The target is the cell fate regulator YlbF, a member of the YheA/YmcA/DUF963 family from Eubacteriales. Its binding site is built from helices, with leucine, valine and phenylalanine side chains lying among glutamines and glutamates.

Target sequence: MAKIDAALDLCVELGKILSETEEFQKMKEAEANLLHGEEARALVEGLQALQMEIQKKKLAGLQLTEEDKKRMQETEAKALANPLVKASFEAHEKFQGVMSLVSTKIREGINSNSQQMPTDEEEEEDLN

The binder is a nanobody of 117 residues, which starts as: QVQLQESGGGLVQAGGSLRLSCKASGIFLFLYLMTWYRQAPGKERELVALITRFGTTDTVDSVKGRFTISRDNVQNTVYLEMNNLKPEDTAVYYCNALALFSSAEYWGQGTQVTVSS

Residues are numbered sequentially along each chain, not by an antibody scheme. At the outset, the binder's CDR1 loop lies against target His92 and Phe95, CDR2 covers Val44, Glu45 and Gln48, and CDR3 reaches toward Leu80 and Phe89. All structures and binding outcomes here are computed predictions, with no measurements behind them.

## Trial 1: F30Q

Binder Phe30, in CDR1, rests against target Glu31, Leu34 and His92. With F30Q installed, the nanobody is predicted to be an equivalent binder, and the starting design stays. Gln30 finds no lasting partner, but binder Arg53 and Glu105 gain hydrogen bonds to target Ser88 and Gln55, respectively. These may offset the loss of the ring.

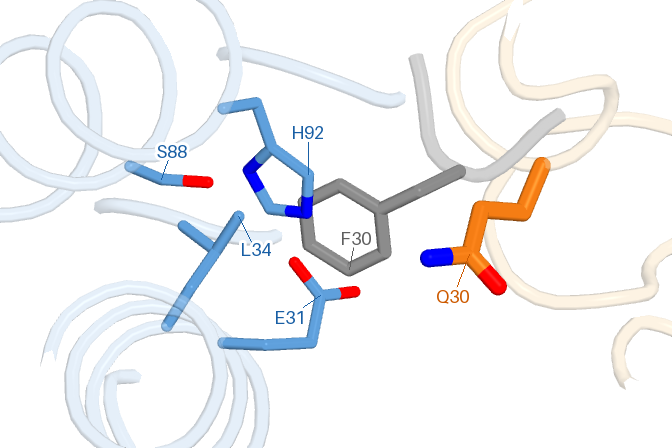
F30Q beside target Glu31, Leu34, Ser88 and His92, with the old side chain in gray, the new one in orange and target residues in blue. Only one of the repeated predictions is pictured each time, with dashes for its possible hydrogen bonds; some don't hold up in repeat predictions, and the text doesn't count them.

## Trial 2: L31Q

The next CDR1 residue, Leu31, touches target His92. Set against the starting design, the L31Q variant is predicted to bind more weakly, and it is dropped. Gln31 keeps that contact and adds a hydrogen bond to His92, while binder Tyr32 loses its backbone bond to target Gln48. The new bond may not repay the cost of stripping water from an amide.

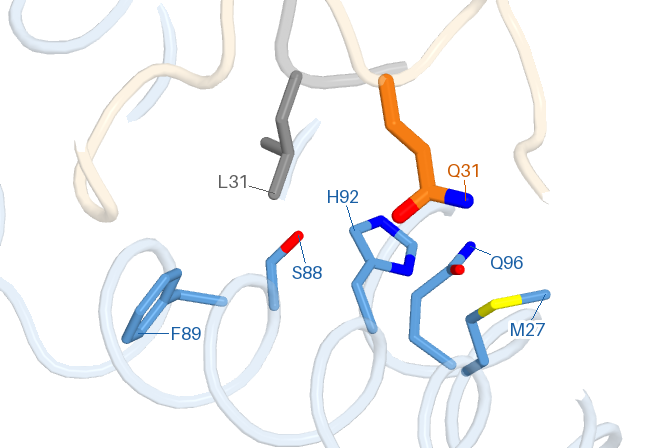
L31Q with target Ser88, Phe89 and His92.

## Trial 3: F30V+F101H

Binder Phe30 contacts target Glu31, Leu34 and His92, while Phe101 of CDR3 nestles among target Leu47, Glu76, Ala79, Leu80, Val85 and Phe89. With F30V+F101H, the binder is expected to hold the target far less avidly, and neither mutation is kept. No reliable binding geometry emerges, so contacts cannot explain the loss or assign it to either change.

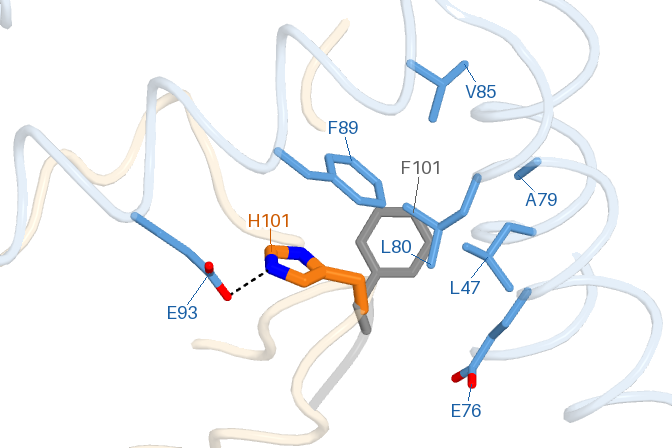
F101H with target Leu47, Leu80, Val85 and Phe89.

## Trial 4: F101Y

This mutation adds a hydroxyl to binder Phe101, in its largely nonpolar pocket. Modelling suggests that F101Y greatly hinders recognition of the target, so it is discarded. Tyr101 touches target Phe89 and His92 and gives up the rest of the pocket. The likely reason is that a rigid ring cannot accommodate the added hydroxyl there without swinging away.

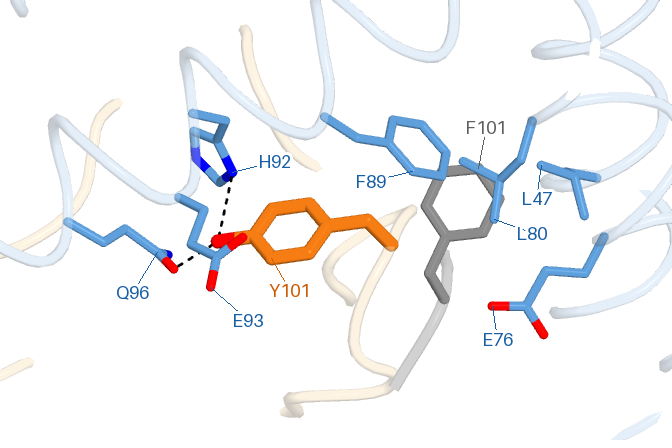
F101Y with target Leu47, Leu80, Phe89 and His92.

## Trial 5: L33H

Binder Leu33, in CDR1, lies on target Gln51 and Met52. With L33H installed, the nanobody is predicted to be a far inferior binder, and leucine stays. The complex cannot be modelled with confidence, leaving no new contacts to interpret. A polar ring may simply be a poor substitute for leucine against methionine.

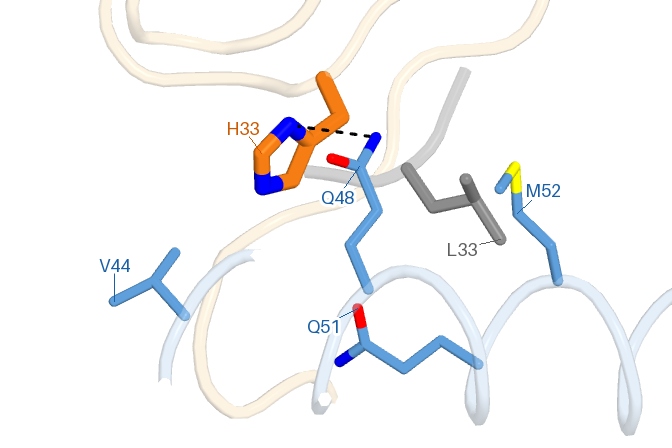
L33H with target Gln48, Gln51 and Met52.

## Trial 6: F101K

Lysine replaces binder Phe101 in the pocket around target Leu47, Leu80, Val85 and Phe89. Against the starting design, the F101K variant is predicted to bind more tightly, and it becomes the best design so far. Lys101 retains contact with Leu80 and Phe89. Binder Leu100 shifts from target Val44 to Phe89, while binder Leu31 gains Val44 and a backbone hydrogen bond to target Gln48. Lysine's flexible hydrocarbon stem plausibly supplies packing while its charge stays solvated, and the benefit may come from the surrounding rearrangement.

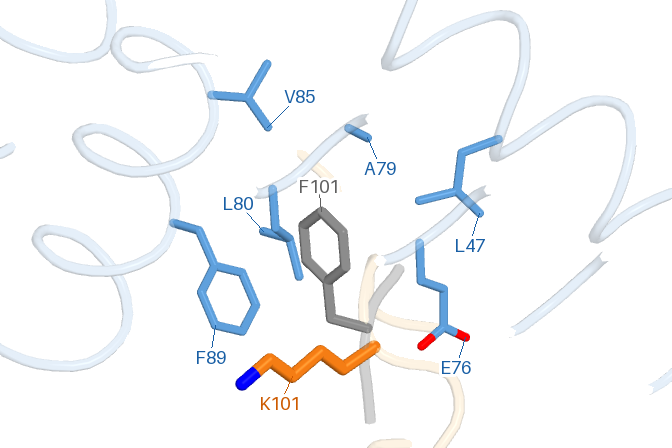
F101K with target Glu76, Leu80, Val85 and Phe89.

## Trial 7: L31H

Binder Leu31 now touches target Leu34, Val44 and Ser88, with a backbone bond to Gln48. With L31H, the binder is expected to engage the target far less avidly, and the mutation is set aside. His31 hydrogen-bonds to target Glu31 and leans on His92, while binder Arg53 forms a salt bridge to Glu31 and a hydrogen bond to Ser88. This polar network apparently fails to replace leucine's contacts.

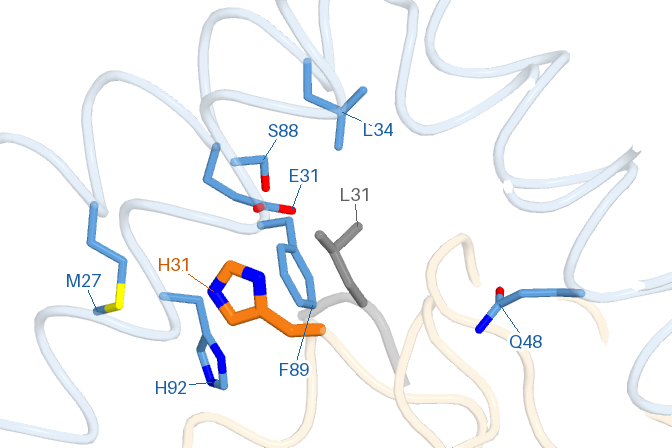
L31H with target Glu31, Leu34, Ser88 and His92.

## Trial 8: T52I+F54S

In CDR2, Thr52 hydrogen-bonds to target Glu45 and touches Gln48, while binder Phe54 covers target Leu35, Arg41, Val44 and Glu45. The model suggests that T52I+F54S severely impairs recognition, and the pair is rejected. Ile52 lies against target Gln48, Ala49 and Met52, but Ser54 only grazes Glu45. Losing the aromatic cover, the hydrogen bonding to Glu45, or both could be responsible.

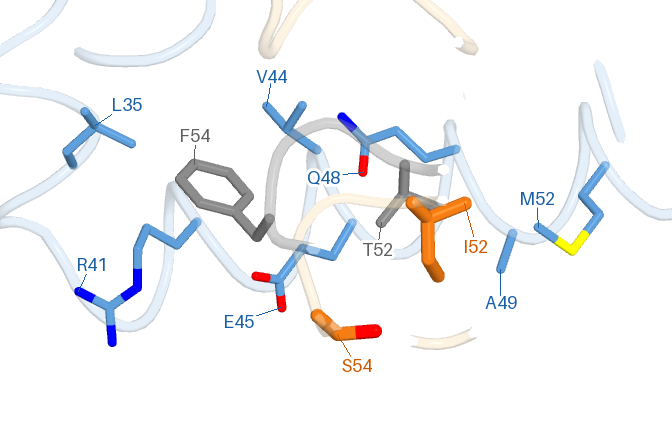
T52I+F54S with target Leu35, Val44, Glu45, Gln48 and Met52.

## Trial 9: L31H+R53I

Binder Leu31 sits against target Leu34, Val44 and Ser88, and Arg53 of CDR2 makes a backbone hydrogen bond to target Gln48. With L31H+R53I installed, the nanobody is predicted to be a superior binder, and both mutations join F101K. Ile53 preserves the backbone bond and adds packing against Val44 and Gln48. His31 hydrogen-bonds to Ser88 and settles against target Phe89 and His92.

Since L31H alone is strongly unfavorable, the change at position 53 makes the difference. Removing arginine probably frees Ser88 for histidine, although isoleucine's own packing may also contribute.

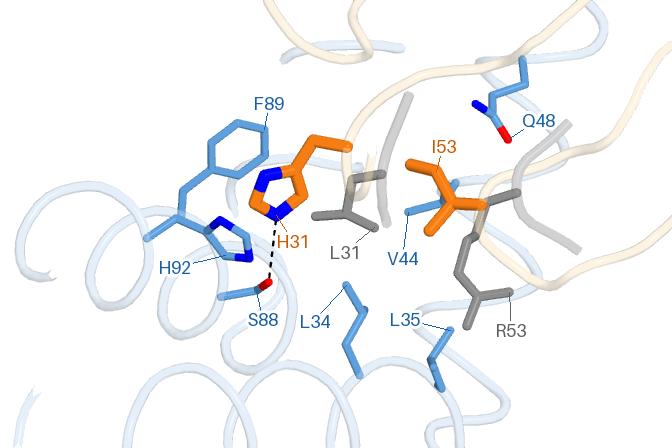
L31H+R53I with target Val44, Gln48, Ser88, Phe89 and His92.

## Trial 10: L50Y+I53M

Within CDR2, Leu50 touches target Met52, and Ile53 meets target Val44 and Gln48. Compared with the best design so far, the L50Y+I53M variant is computed to bind more tightly, and it takes over. Tyr50 stays on Met52, while Met53 spans target Leu34 and Val44 and keeps the backbone bond. Framework residue Tyr37 loses its hydrogen bond to target Gln55. Methionine's reach or tyrosine's broad face may outweigh that loss, but their shares are unresolved.

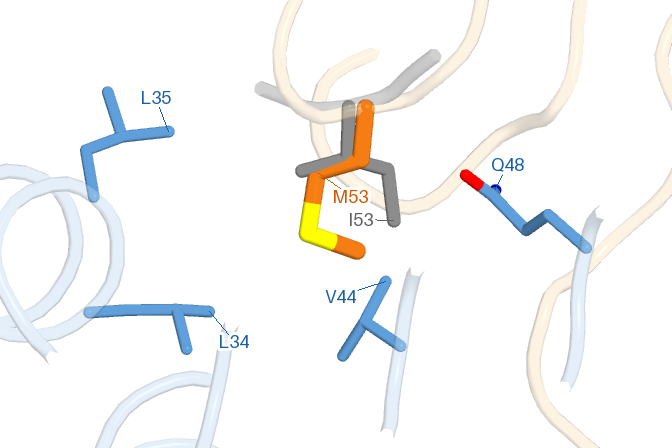
I53M with target Leu34, Leu35, Val44 and Gln48.

## Trial 11: F54Y+E105A

Binder Phe54 now covers target Leu34, Leu35, Ala40, Arg41 and Val44, and Glu105 of CDR3 hydrogen-bonds to target Gln55. With F54Y+E105A, the binder is expected to hold the target much as before, so the pair is not adopted. Tyr54 keeps most of the packing and hydrogen-bonds to the backbone of Leu34 and Arg41, whereas Ala105 has no persistent contact. The two effects may be small, or may cancel.

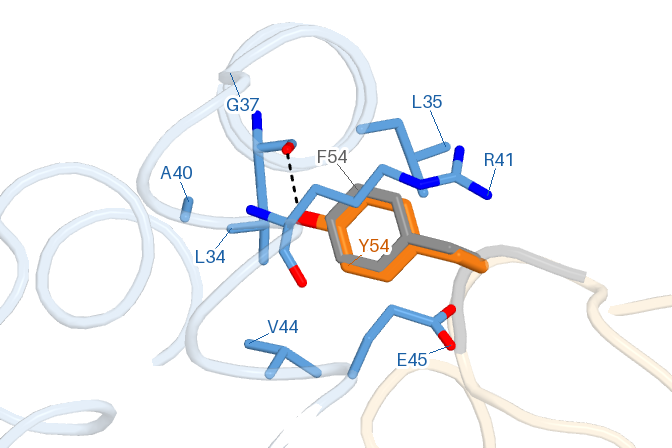
F54Y with target Leu34, Leu35, Arg41 and Val44.

## Trial 12: H31F+Y50L

Binder His31 hydrogen-bonds to target Ser88 and touches Phe89 and His92, while binder Tyr50 rests on target Met52. Modelling suggests that H31F+Y50L sharply weakens recognition, and both mutations are dropped. Phe31 touches Ser88 and His92 without the hydrogen bond, and Leu50 still meets Met52. The missing bond is a plausible cause, perhaps compounded by the smaller side chain at position 50.

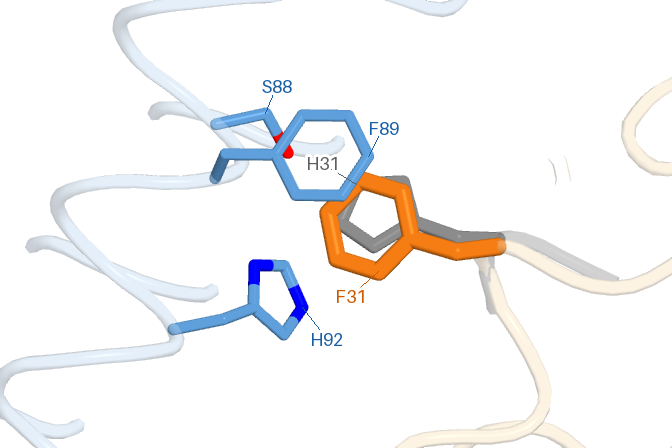
H31F with target Ser88, Phe89 and His92.

## Trial 13: L98M+E105S

In CDR3, Leu98 lies along target Gln51 and Gln55, and Glu105 hydrogen-bonds to the latter. With L98M+E105S installed, the nanobody is predicted to be a comparable binder, and the best design so far stands. Met98 keeps only Gln51, and Ser105 makes no stable contact. The links to Gln55 therefore seem dispensable, though shifts elsewhere may compensate.

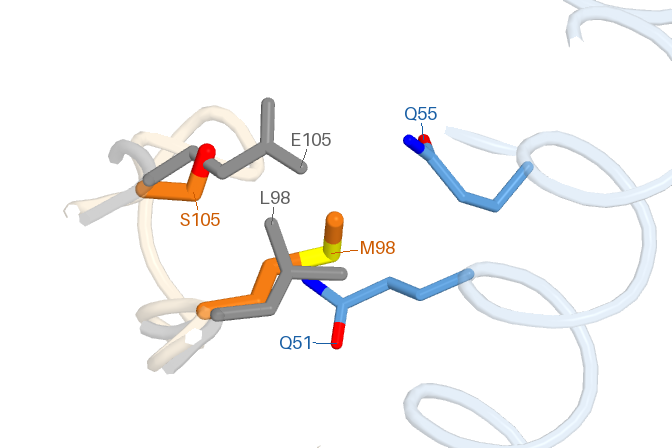
L98M+E105S with target Gln51 and Gln55.

## Trial 14: L98Q+K101F

Binder Leu98 contacts target Gln51 and Gln55, and binder Lys101 contacts target Leu80 and Phe89. The L98Q+K101F variant and the best design so far are predicted to bind about equally, so nothing changes. Gln98 retains Gln51 and Phe101 refills its original pocket, while binder Ser102 loses a backbone bond to target Glu76. Lysine's earlier advantage may depend on its surroundings, although L98Q clouds the comparison.

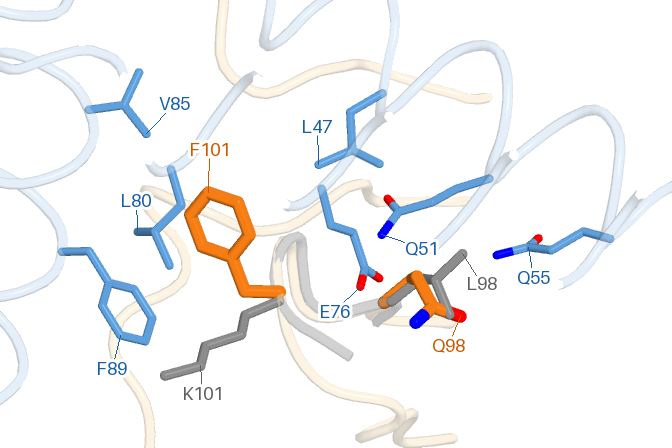
L98Q+K101F with target Gln51, Gln55, Leu80 and Phe89.

## Trial 15: H31F+E105D

Binder His31 and Glu105 hydrogen-bond to target Ser88 and Gln55, respectively. With H31F+E105D, the binder is expected to grip the target less avidly, and the pair is left behind. Phe31 preserves packing against target Ser88, Phe89 and His92 but lacks the hydrogen bond, and the shorter Asp105 scarcely reaches Gln55. Because other variants tolerate losing Glu105, suspicion falls mainly on position 31.

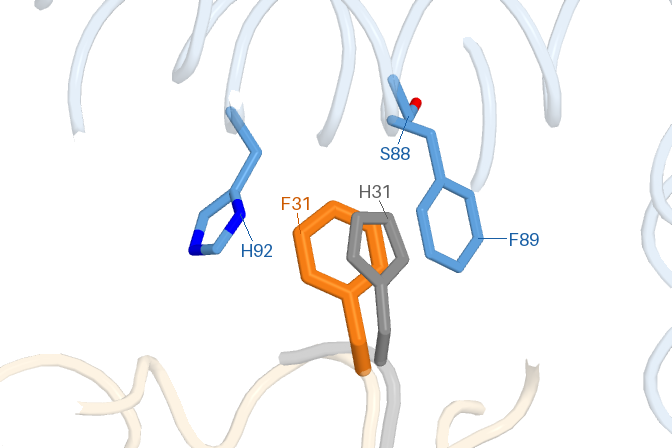
H31F beside target Ser88, Phe89 and His92.

## Trial 16: H31Q+T52G

Binder His31 sits against target Ser88, Phe89 and His92, and binder Thr52 against target Glu45 and Gln48. The model suggests that H31Q+T52G hinders recognition, so neither mutation is retained. Gln31 touches only His92, and Gly52 just brushes Gln48. Their hydrogen bonds to Ser88 and Glu45 vanish along with some packing, and either loss could matter.

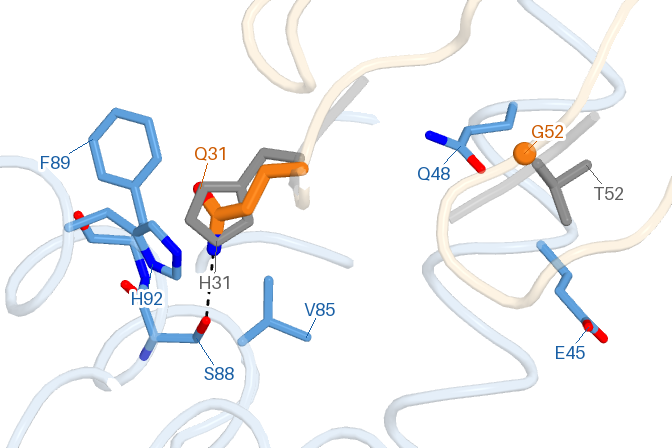
H31Q+T52G with target Glu45, Gln48, Ser88 and His92.

## Trial 17: F30R+L33M

In CDR1, Phe30 now lies on target Glu31, Leu34 and Leu35, and Leu33 on target Gln48 and Met52. With F30R+L33M installed, the nanobody is predicted to be a much poorer binder, and the pair is discarded. Met33 keeps leucine's partners and adds target Gln51. Arg30 forms a salt bridge with Glu31 but approaches the positive charge of target Lys28, and binder His31 abandons target Ser88 and Phe89 for Glu31. Repulsion and the displaced histidine may together outweigh the salt bridge.

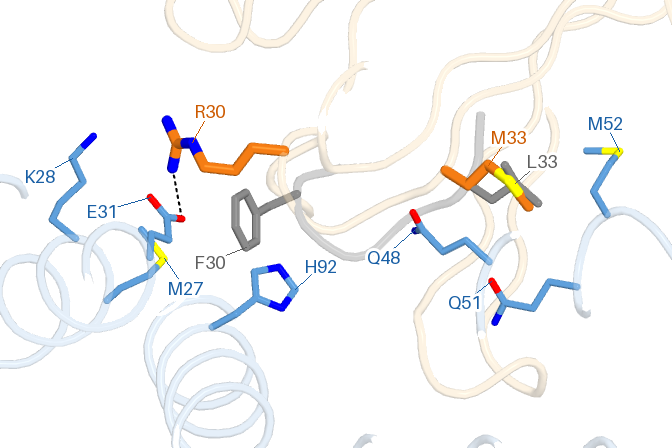
F30R+L33M with target Lys28, Glu31, Gln48, Gln51 and Met52.

## The resulting design

The best design overall comes from trial 10, carries L31H+L50Y+R53M+F101K, and is predicted to bind far better than the start, with a confidently modelled interface.

Its sequence is: QVQLQESGGGLVQAGGSLRLSCKASGIFLFHYLMTWYRQAPGKERELVAYITMFGTTDTVDSVKGRFTISRDNVQNTVYLEMNNLKPEDTAVYYCNALALKSSAEYWGQGTQVTVSS

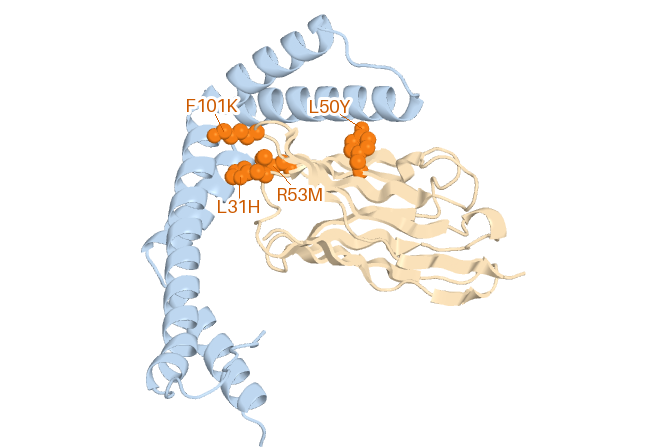
The whole final complex, with the target in pale blue, the binder in pale orange and side chains that differ from the start as orange spheres.

The predictions favor nonpolar packing combined with well-placed hydrogen bonds. In CDR2, they favor a hydrophobic residue at 53 and an aromatic ring at 54 over the target's Leu34, Leu35 and Val44 patch, with binder Thr52 bonded to target Glu45. Binder Tyr50 and Leu33 cover target Met52. At binder position 31, they favor histidine bonded to target Ser88, provided that a nonpolar residue replaces Arg53. Position 101 suits lysine or phenylalanine, both of which reach target Leu80 and Phe89, while binder positions 98 and 105 appear permissive.

The predictions disfavor tyrosine at binder position 101, histidine at 33, glutamine at 31, and His31 alongside Arg53. On the weaker evidence of paired mutations, they also discourage phenylalanine at 31, arginine at 30, histidine at 101, and giving up Thr52 or the ring at 54. On this surface, a new hydrogen bond or salt bridge seems to offer little when it displaces existing packing.